Scientist: The target is a dinitrogenase iron-molybdenum cofactor biosynthesis domain-containing protein.

Target sequence: MKIAITTWGNRVSPVFDAAKTLLIADIENQSIHSKKYEVFEPHDIIALAALLNREKVKALVCGAISEPYATRLVENRIRMFAFVTGNAMDILNCLAMHHIIKPAFMMPGCTQLPEMPLP

Starting nanobody, numbered sequentially along the chain: QLQLQESGPGLVKPSETLSLTCTVSGGSIDLSISSYGWIRQPPGKGLEWIGHIGLGERTEFEPSLENRVTISVDTSKNQFSLKLSSVTAADTAVYYCARISSKEHFLHRGQGTLVTVSS

Structure prediction before any mutation:
């Protein structure tokens, strides 16, 4: 399956609204098969949705997100896991091994969220 | 009903410290369920994450700003603040305070305040 993460350096971008780089990874057989980086603009949701659809991305992982952006992602049928924090490769390895985003990768100041398996 | 209002000087001299306060109304600061932080937009550029403070008063900052930035909270005044030291013209921007609530799954921004760094 393919997962996209909004990144800043080696981390999940803390705020989607300010993100510029997307890490797209193919996760298979409990490992990361391939990865690549793409530049994107958060304001151009249509272009982002087209990129994710062309790449057959299963879900988008990001940090904090404002309601207008979140609404536009949902309207474009993008499945997302927001308010995620930490090293992007650590999150990908966690998804590859466990098919969930562990609570340790959720942003500070949050209540513990339910585990949500990815298909 | 939750409102965030930035306040502070609109003009700061180079090499001095930029200091802003965000007053929260319509709700209380609660670091157990929310994080509070700052975003900026330089003229003609996109949004730029500065950092936030969350559970246990733990902070996370944009790495290139980390050694110049302090974010603090005063729950008795229902306020949080930004200090950015050693400013240059590159720090001229509209500054927004923000509340990050993963429980509510939204980032909420204030109206923004322009800070100009000029002699």
């Amino acid at each position: 399956m393919k997962i996209a993460i909004t990144t800043w350096g080696n981390r999940v971008s803390p705020v989607f609204d300010a993100a510029k780089t997307l890490l797209i990874a193919d996760i298979e057989n409990q490992s990361i098969h391939s990865k690549k980086y793409e530049v994107f603009e958060p304001h151009d949701i249509i272009a982002l949705a087209a990129l994710l659809n062309r790449e057959k991305v299963k879900a988008l992982v990001c940090g904090a997100i404002s309601e207008p952006y979140a609404t536009r992602l949902v309207e474009n049928r993008i499945r997302m896991f927001a308010f995620v924090t930490g090293n992007a490769m650590d999150i990908l390895n966690c998804l590859a091994m466990h098919h969930i985003i562990k609570p340790a990768f959720m942003m500070p100041g949050c209540t513990q969220l339910p585990e949500m398996p990815l298909p | 009903q939750l409102q965030l209002q930035e306040s502070g000087p609109g003009l700061v001299k180079p090499s001095e410290t930029l200091s802003l306060t965000c007053t929260v109304s319509g709700g209380s600061i609660d670091l157990s369920i929310s994080s509070y932080g700052w975003i900026r937009q330089p003229p003609g550029k996109g949004l730029e994450w500065i950092g936030h403070i969350g559970l246990g008063e733990r902070t996370e900052f944009e790495p290139s700003l980390e050694n110049r930035v302090t974010i603090s909270v005063d729950t008795s005044k229902n306020q949080f603040s930004l200090k950015l030291s050693s400013v240059t013209a590159a720090d001229t921007a509209v500054y927004y305070c923000a509340r990050i609530s993963s429980k509510e799954h939204f980032l909420h921004r204030g109206q923004g305040t322009l800070v100009t760094v000029s002699s």

Colleague: Every structure and binding effect we discuss is a computational prediction, not a measurement.

Scientist: The first trial makes S32→T and S34→R in the binder's CDR1. S32 grazes target G109, and S34 has no steady partner. Does predicted binding survive intact?

Colleague: No, it weakens. The variant has no reliable bound arrangement, so its contacts can't tell us which mutation is responsible. The starting design remains the running best.

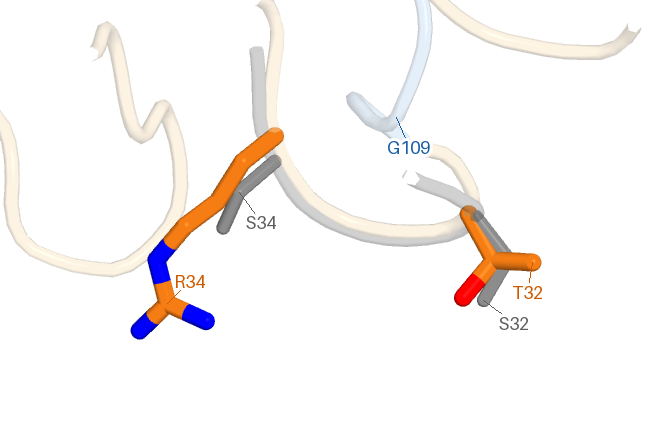
S32→T and S34→R near target G109, with old side chains gray, new ones orange and target residues blue. These views use one predicted model apiece and draw its polar contacts as dashes; some don't hold up in repeat predictions, and the text doesn't count them.

Scientist: Quick sanity check on H105→R in CDR3, where the histidine brushes target I65 and F83: predicted gain, loss, or wash?

Colleague: Gain, and it carries forward. The arginine rests against target F83 and hydrogen-bonds to the backbone of A82, probably helped by its longer reach. Elsewhere, binder S102 picks up target M107, while binder L107 loses its backbone hydrogen bond with target I65.

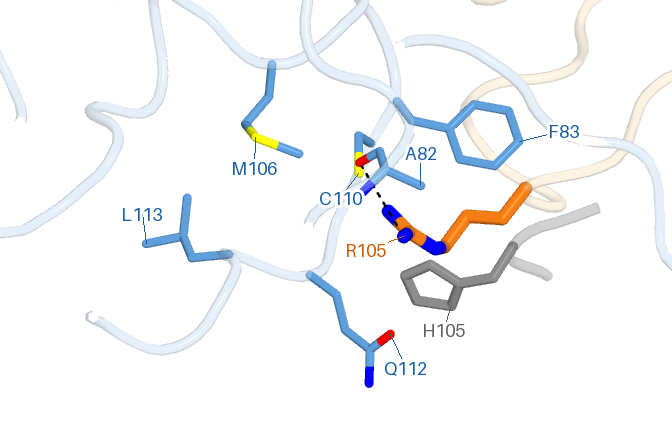
H105→R beside target A82, F83, M106 and C110.

Scientist: Next come F61→I in CDR2 and S102→Y in CDR3. F61 skims target W8, while S102 contacts target M107, G109 and C110 and hydrogen-bonds to the backbone of P108. Does the pair make a weaker predicted binder?

Colleague: No, a much stronger one, and both mutations join the running best. I61 still only skims target W8. Y102 gives up the hydrogen bond and lies against target M107 and P108. A broad ring plausibly covers those nonpolar residues better than serine, though this trial doesn't separate the two mutations.

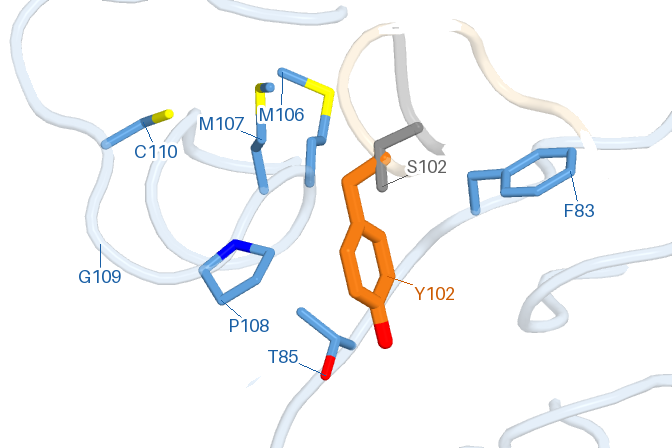
S102→Y among target F83, T85, M107, P108 and C110.

Scientist: In CDR3, Y102 now lies on target M107 and P108, and R105 holds target A82 and F83. Do Y102→V and R105→Y together push predicted affinity up or down?

Colleague: Down, by a lot, and no dependable pose emerges. Valine lacks the ring, and tyrosine lacks arginine's flexible, charged tip, so either could be costly.

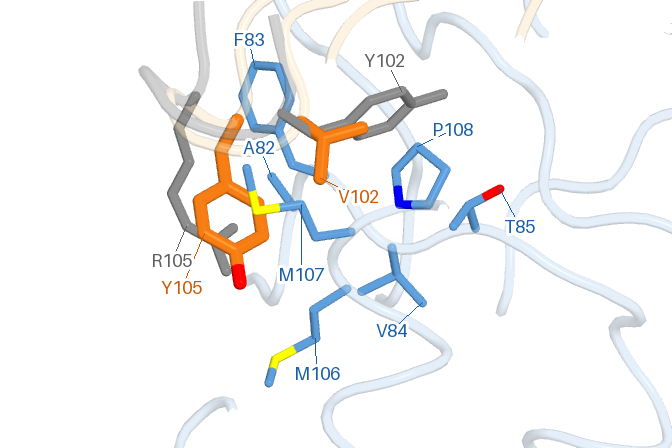
Y102→V and R105→Y laid onto the earlier design's pose, near target A82, F83, M107 and P108.

Scientist: Y102→F alone keeps the ring that meets target M107 and P108. Does modelled binding survive that intact?

Colleague: No, it weakens. Phenylalanine touches the same residues, and binder I100 even adds target M107, so the contacts don't explain the loss. The tyrosine hydroxyl seems useful, although no hydrogen bond to the target is predicted for it.

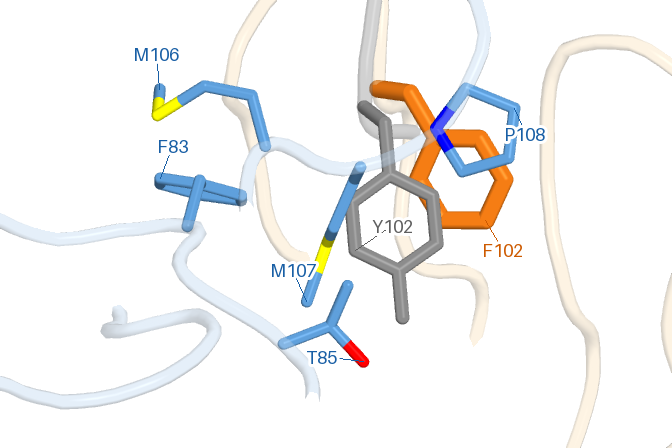
Y102→F beside target F83, T85, M107 and P108.

Scientist: Now I33→L in CDR1, where isoleucine has no steady target contact, with Y102→K, replacing the ring on target M107 and P108. Predicted gain, loss, or wash?

Colleague: A large loss. L33 grazes target P108 and G109, and K102 lies against target F83, G109 and C110. Binder R105 loses its hydrogen bond to target A82, and binder L107 loses target I65. Lysine may seat the loop differently, but I33→L could contribute too.

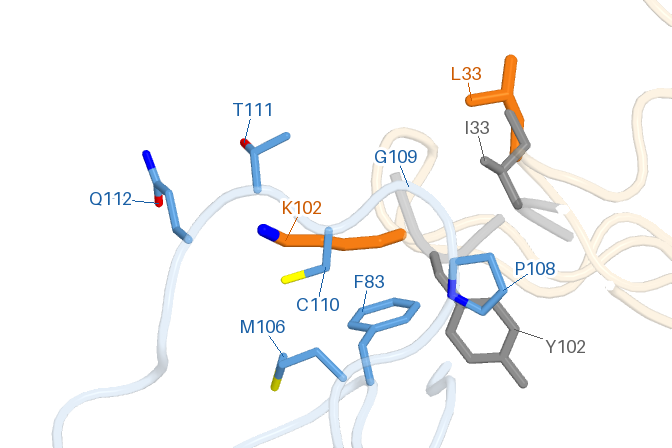
Y102→K and I33→L near target F83, P108, G109 and C110.

Scientist: L55 in CDR2 only just reaches target P108. Does L55→K make the nanobody a weaker binder in the predictions?

Colleague: Yes, weaker. The lysine finds no lasting contact. It may be that even a glancing nonpolar touch on proline is worth more than an unpaired charge.

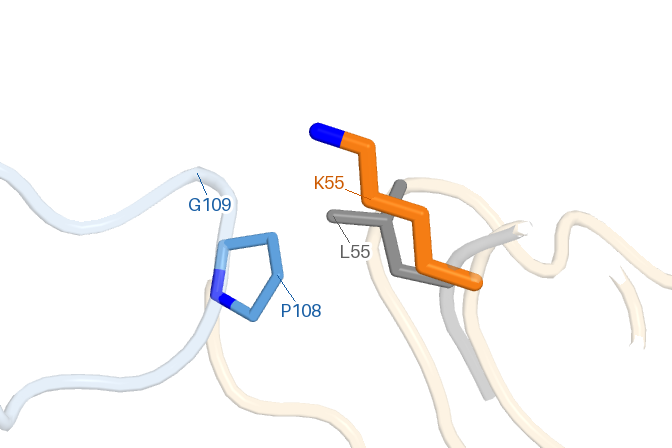
L55→K near target P108 and G109.

Scientist: I'd welcome your opinion on Y102→D, again at the CDR3 contact with target M107 and P108. Does expected affinity go up or down?

Colleague: Sharply down, with no trustworthy bound structure. This mutation comes alone, so position 102 clearly matters to the prediction. A short, charged side chain probably pays to shed water beside methionine and proline while covering little of them.

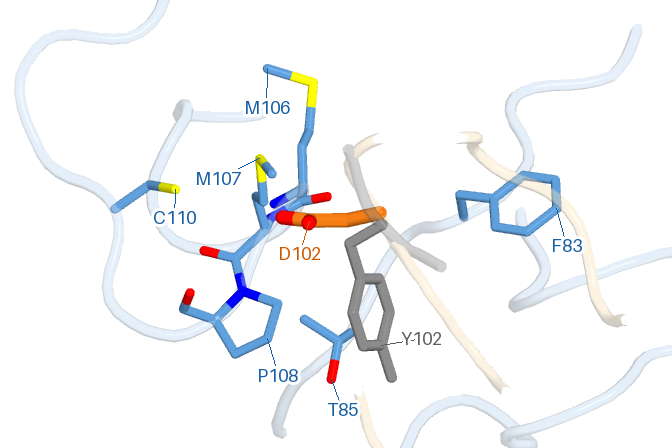
Y102→D laid onto the earlier design's pose, near target F83, T85, M107 and P108.

Scientist: Its CDR3 neighbour S101 makes only faint contact with target F83. Does computed binding come through S101→A intact?

Colleague: No, it weakens. Alanine keeps the same faint contact, so the interface offers no explanation. The serine hydroxyl might help shape the loop, but that is conjecture.

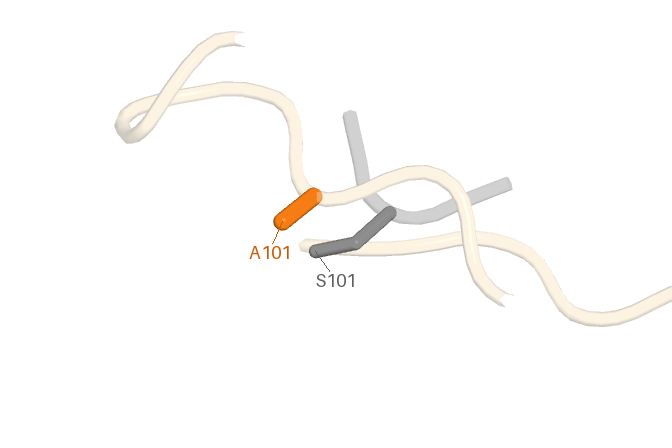
S101→A, with no target residue close enough to be drawn.

Scientist: Take H52→I in CDR2 with R105→Y in CDR3. H52 sits against target W8 and P14, while R105 bonds to the target's A82 backbone and rests on F83. Gain, loss, or wash?

Colleague: A large predicted loss. The variant can't be placed reliably on the target. Both mutations replace contacting residues, so the damage could come from either site.

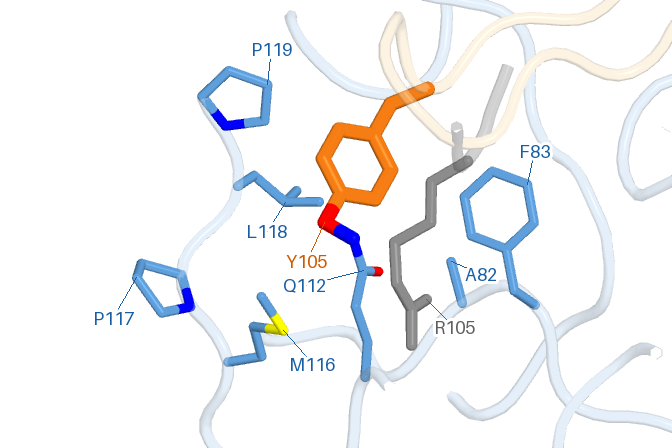
R105→Y near target A82, F83 and Q112.

Scientist: In the running best, S32 of CDR1 brushes target P108. Does S32→I make a weaker predicted binder?

Colleague: Yes, much weaker. Isoleucine brushes the same proline, but binder E60 loses target W8 and binder I100 loses target V15. Those changes elsewhere suggest that the bulkier side chain shifts how the nanobody sits. The earlier variant with threonine here, also branched near the backbone, fits that reading, though it has a second mutation.

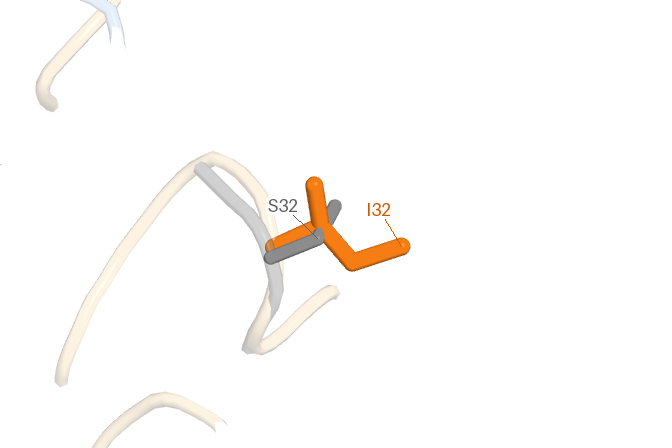
S32→I with the old binder laid onto the new pose and no target residue close enough to be drawn.

Scientist: E60 in CDR2 contacts target W8 and forms a salt bridge with R11. Does E60→D, paired with R105→Y at the contact with target A82 and F83, move modelled affinity up or down?

Colleague: Far down, and without a convincing pose. Aspartate keeps the charge but is one carbon shorter, which could strain the salt bridge. With R105 also gone, we can't isolate that effect.

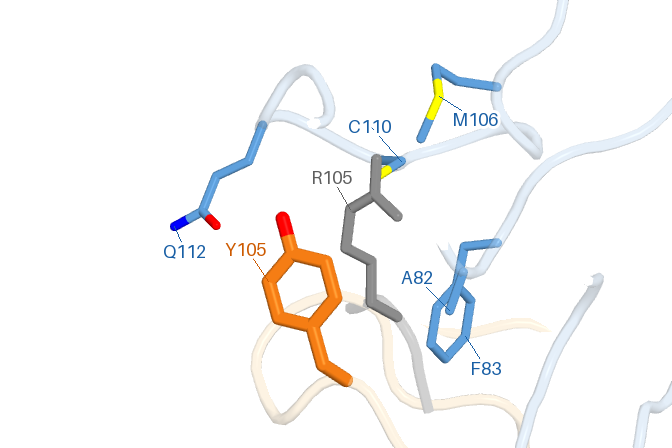
R105→Y beside target A82, F83, M106 and C110.

Scientist: I100→L and L107→F both keep CDR3 hydrophobic. I100 touches target P14, V15, A64 and F83, and L107 touches target V15, A64, I65 and S66. Does predicted binding survive intact?

Colleague: No, it weakens greatly. L100 retains only target V15 and A64. F107 adds target D17 and a backbone hydrogen bond with I65, and binder F106 gains target S66. However, binder E60 loses target W8, and binder R105 loses its bond to target A82. Shape seems to matter here, and new contacts need not repay those displaced.

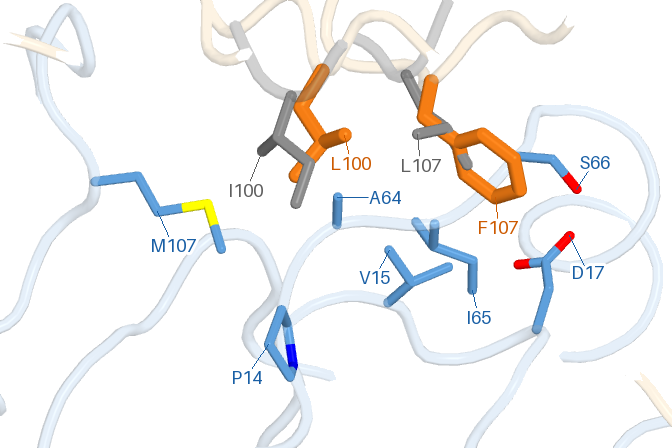
L107→F and I100→L among target P14, V15, D17, A64, I65 and S66.

Scientist: A quick check on K103→F with L107→V, also in CDR3. K103 leans on target M107, and L107 on target V15 and A64 through S66. Predicted gain, loss, or wash?

Colleague: A heavy loss. F103 meets target G109 instead, and the shorter V107 no longer reaches target V15. Binder I100 loses target F83, and the bond from binder R105 to target A82 goes again. Framework residues E48 and W49 gain target K20 and A18 respectively, which suggests the nanobody settles differently.

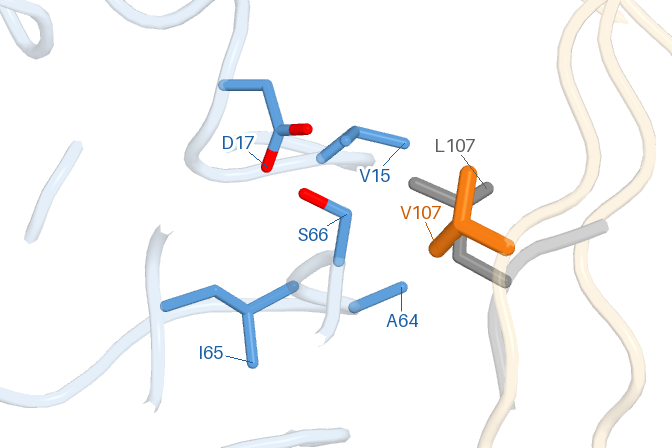
L107→V beside target V15, A64, I65 and S66.

Scientist: Then S35→L in CDR1 and F106→E in CDR3. S35 has no steady target contact, and F106 lies against target E67. Do they make a weaker predicted binder?

Colleague: No, a stronger one, and both enter the running best. L35 has no steady contact either, and E106 merely grazes target F83. Binder Y102 gains target F83 and leaves P108, while binder H52 loses target P14. The benefit may be indirect, through a repositioned CDR3, but the contacts don't settle it or credit either mutation.

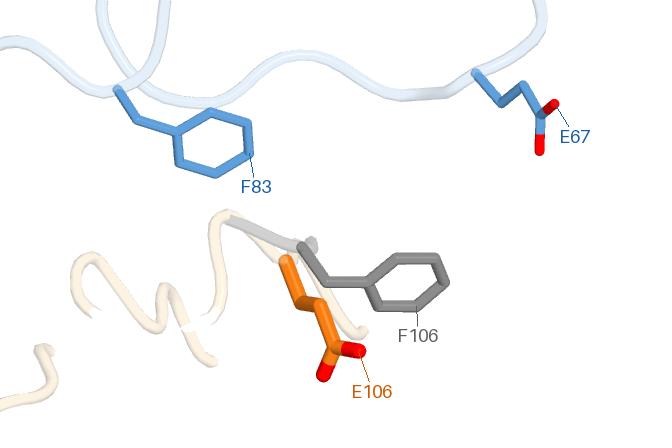
F106→E with target E67 and F83.

Scientist: At those same positions, L35 has no steady partner and E106 skims target F83. What's your opinion on L35→V with E106→M: is computed affinity up or down?

Colleague: Neither direction, it seems, so the running best keeps L35 and E106. Valine makes no steady contact, and methionine skims target F83 too. A negative charge at 106 therefore looks dispensable.

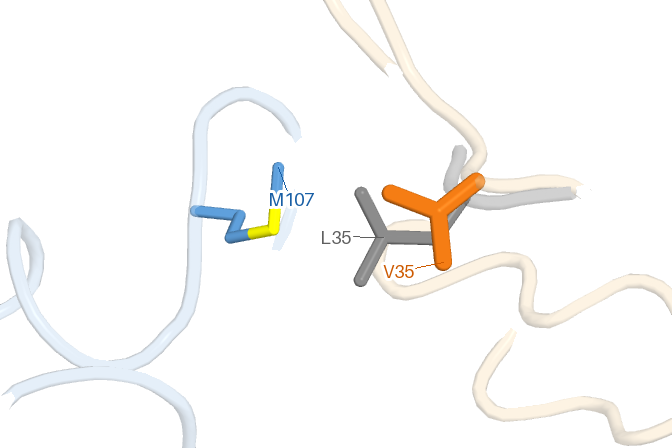
L35→V near target M107.

Scientist: In CDR3, S101 grazes target F83, and Y102 now rests on target F83, T85 and C110. Does predicted binding survive S101→G with Y102→T intact?

Colleague: No, it weakens. G101 still grazes target F83, while T102 touches target M107 and hydrogen-bonds to the P108 backbone. Binder H52 regains target P14, and binder L107 loses target A64. As with serine at 102, that hydrogen bond may not replace a ring, though glycine could also loosen the loop.

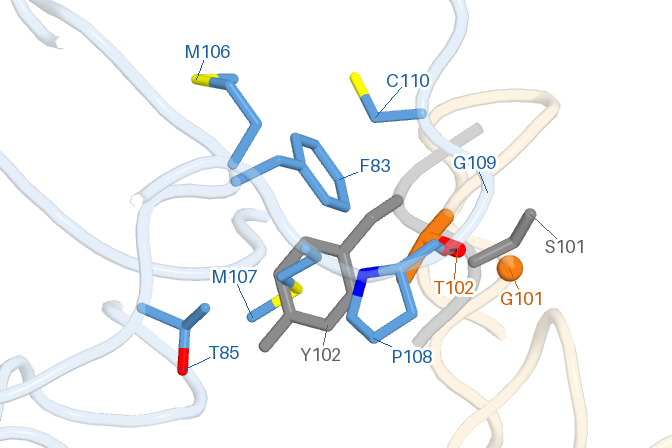
Y102→T and S101→G near target F83, T85, M107, P108 and C110.

Scientist: Consider H52→Y in CDR2, where histidine touches target W8, with R105→Y, where arginine holds target A82 and F83. Gain, loss, or wash?

Colleague: A large predicted loss. Y52 contacts target W8 and P14. Y105 contacts target F83 and C110 but lacks the bond to A82. Every variant with R105→Y fares far worse, which points to the arginine, although that mutation never appears alone.

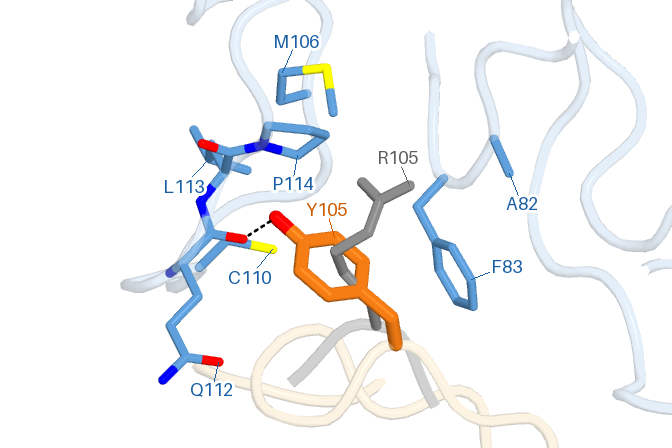
R105→Y among target A82, F83, M106 and C110.

Scientist: Which design ranks best overall?

Colleague: The one carrying S35→L, F61→I, S102→Y, H105→R and F106→E. Its predicted binding is far better than the starting design's, and its interface is modelled with confidence.

Final sequence: QLQLQESGPGLVKPSETLSLTCTVSGGSIDLSISLYGWIRQPPGKGLEWIGHIGLGERTEIEPSLENRVTISVDTSKNQFSLKLSSVTAADTAVYYCARISYKERELHRGQGTLVTVSS

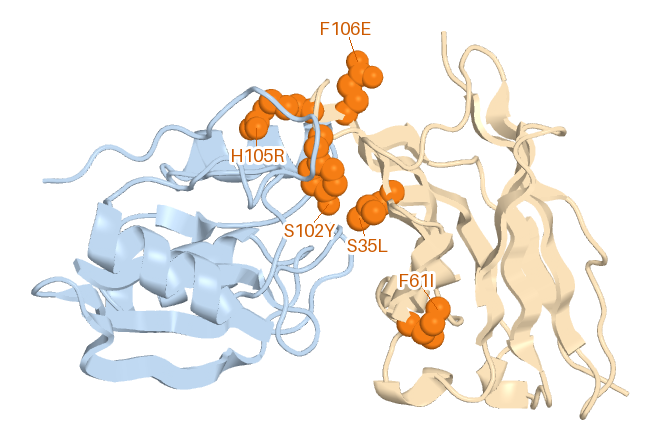
The whole final complex, with the target pale blue, the binder pale orange and side chains that differ from the start as orange spheres.

Scientist: So what does this target want from a binder?

Colleague: The predictions favor a CDR3 fitted closely to the target's loops. That means tyrosine at 102 against target F83, T85 and C110, and arginine at 105 lying on target F83 and reaching the A82 backbone. Aliphatic I100 and L107 cover the patch around target V15 and A64. Outside CDR3, binder E60 pairs with target R11, binder W49, H52 and E62 gather around target W8, and binder L47 meets target D17 and A18, though those framework positions go untested.

They disfavor small or charged residues at 102, and even removing its hydroxyl. Variants with tyrosine at 105 or reshaped side chains at 100 and 107 also fare badly, always as paired mutations. Positions 35 and 106 allow some variety, but light contact is no guarantee of freedom: S32→I, L55→K and S101→A each lower predicted binding.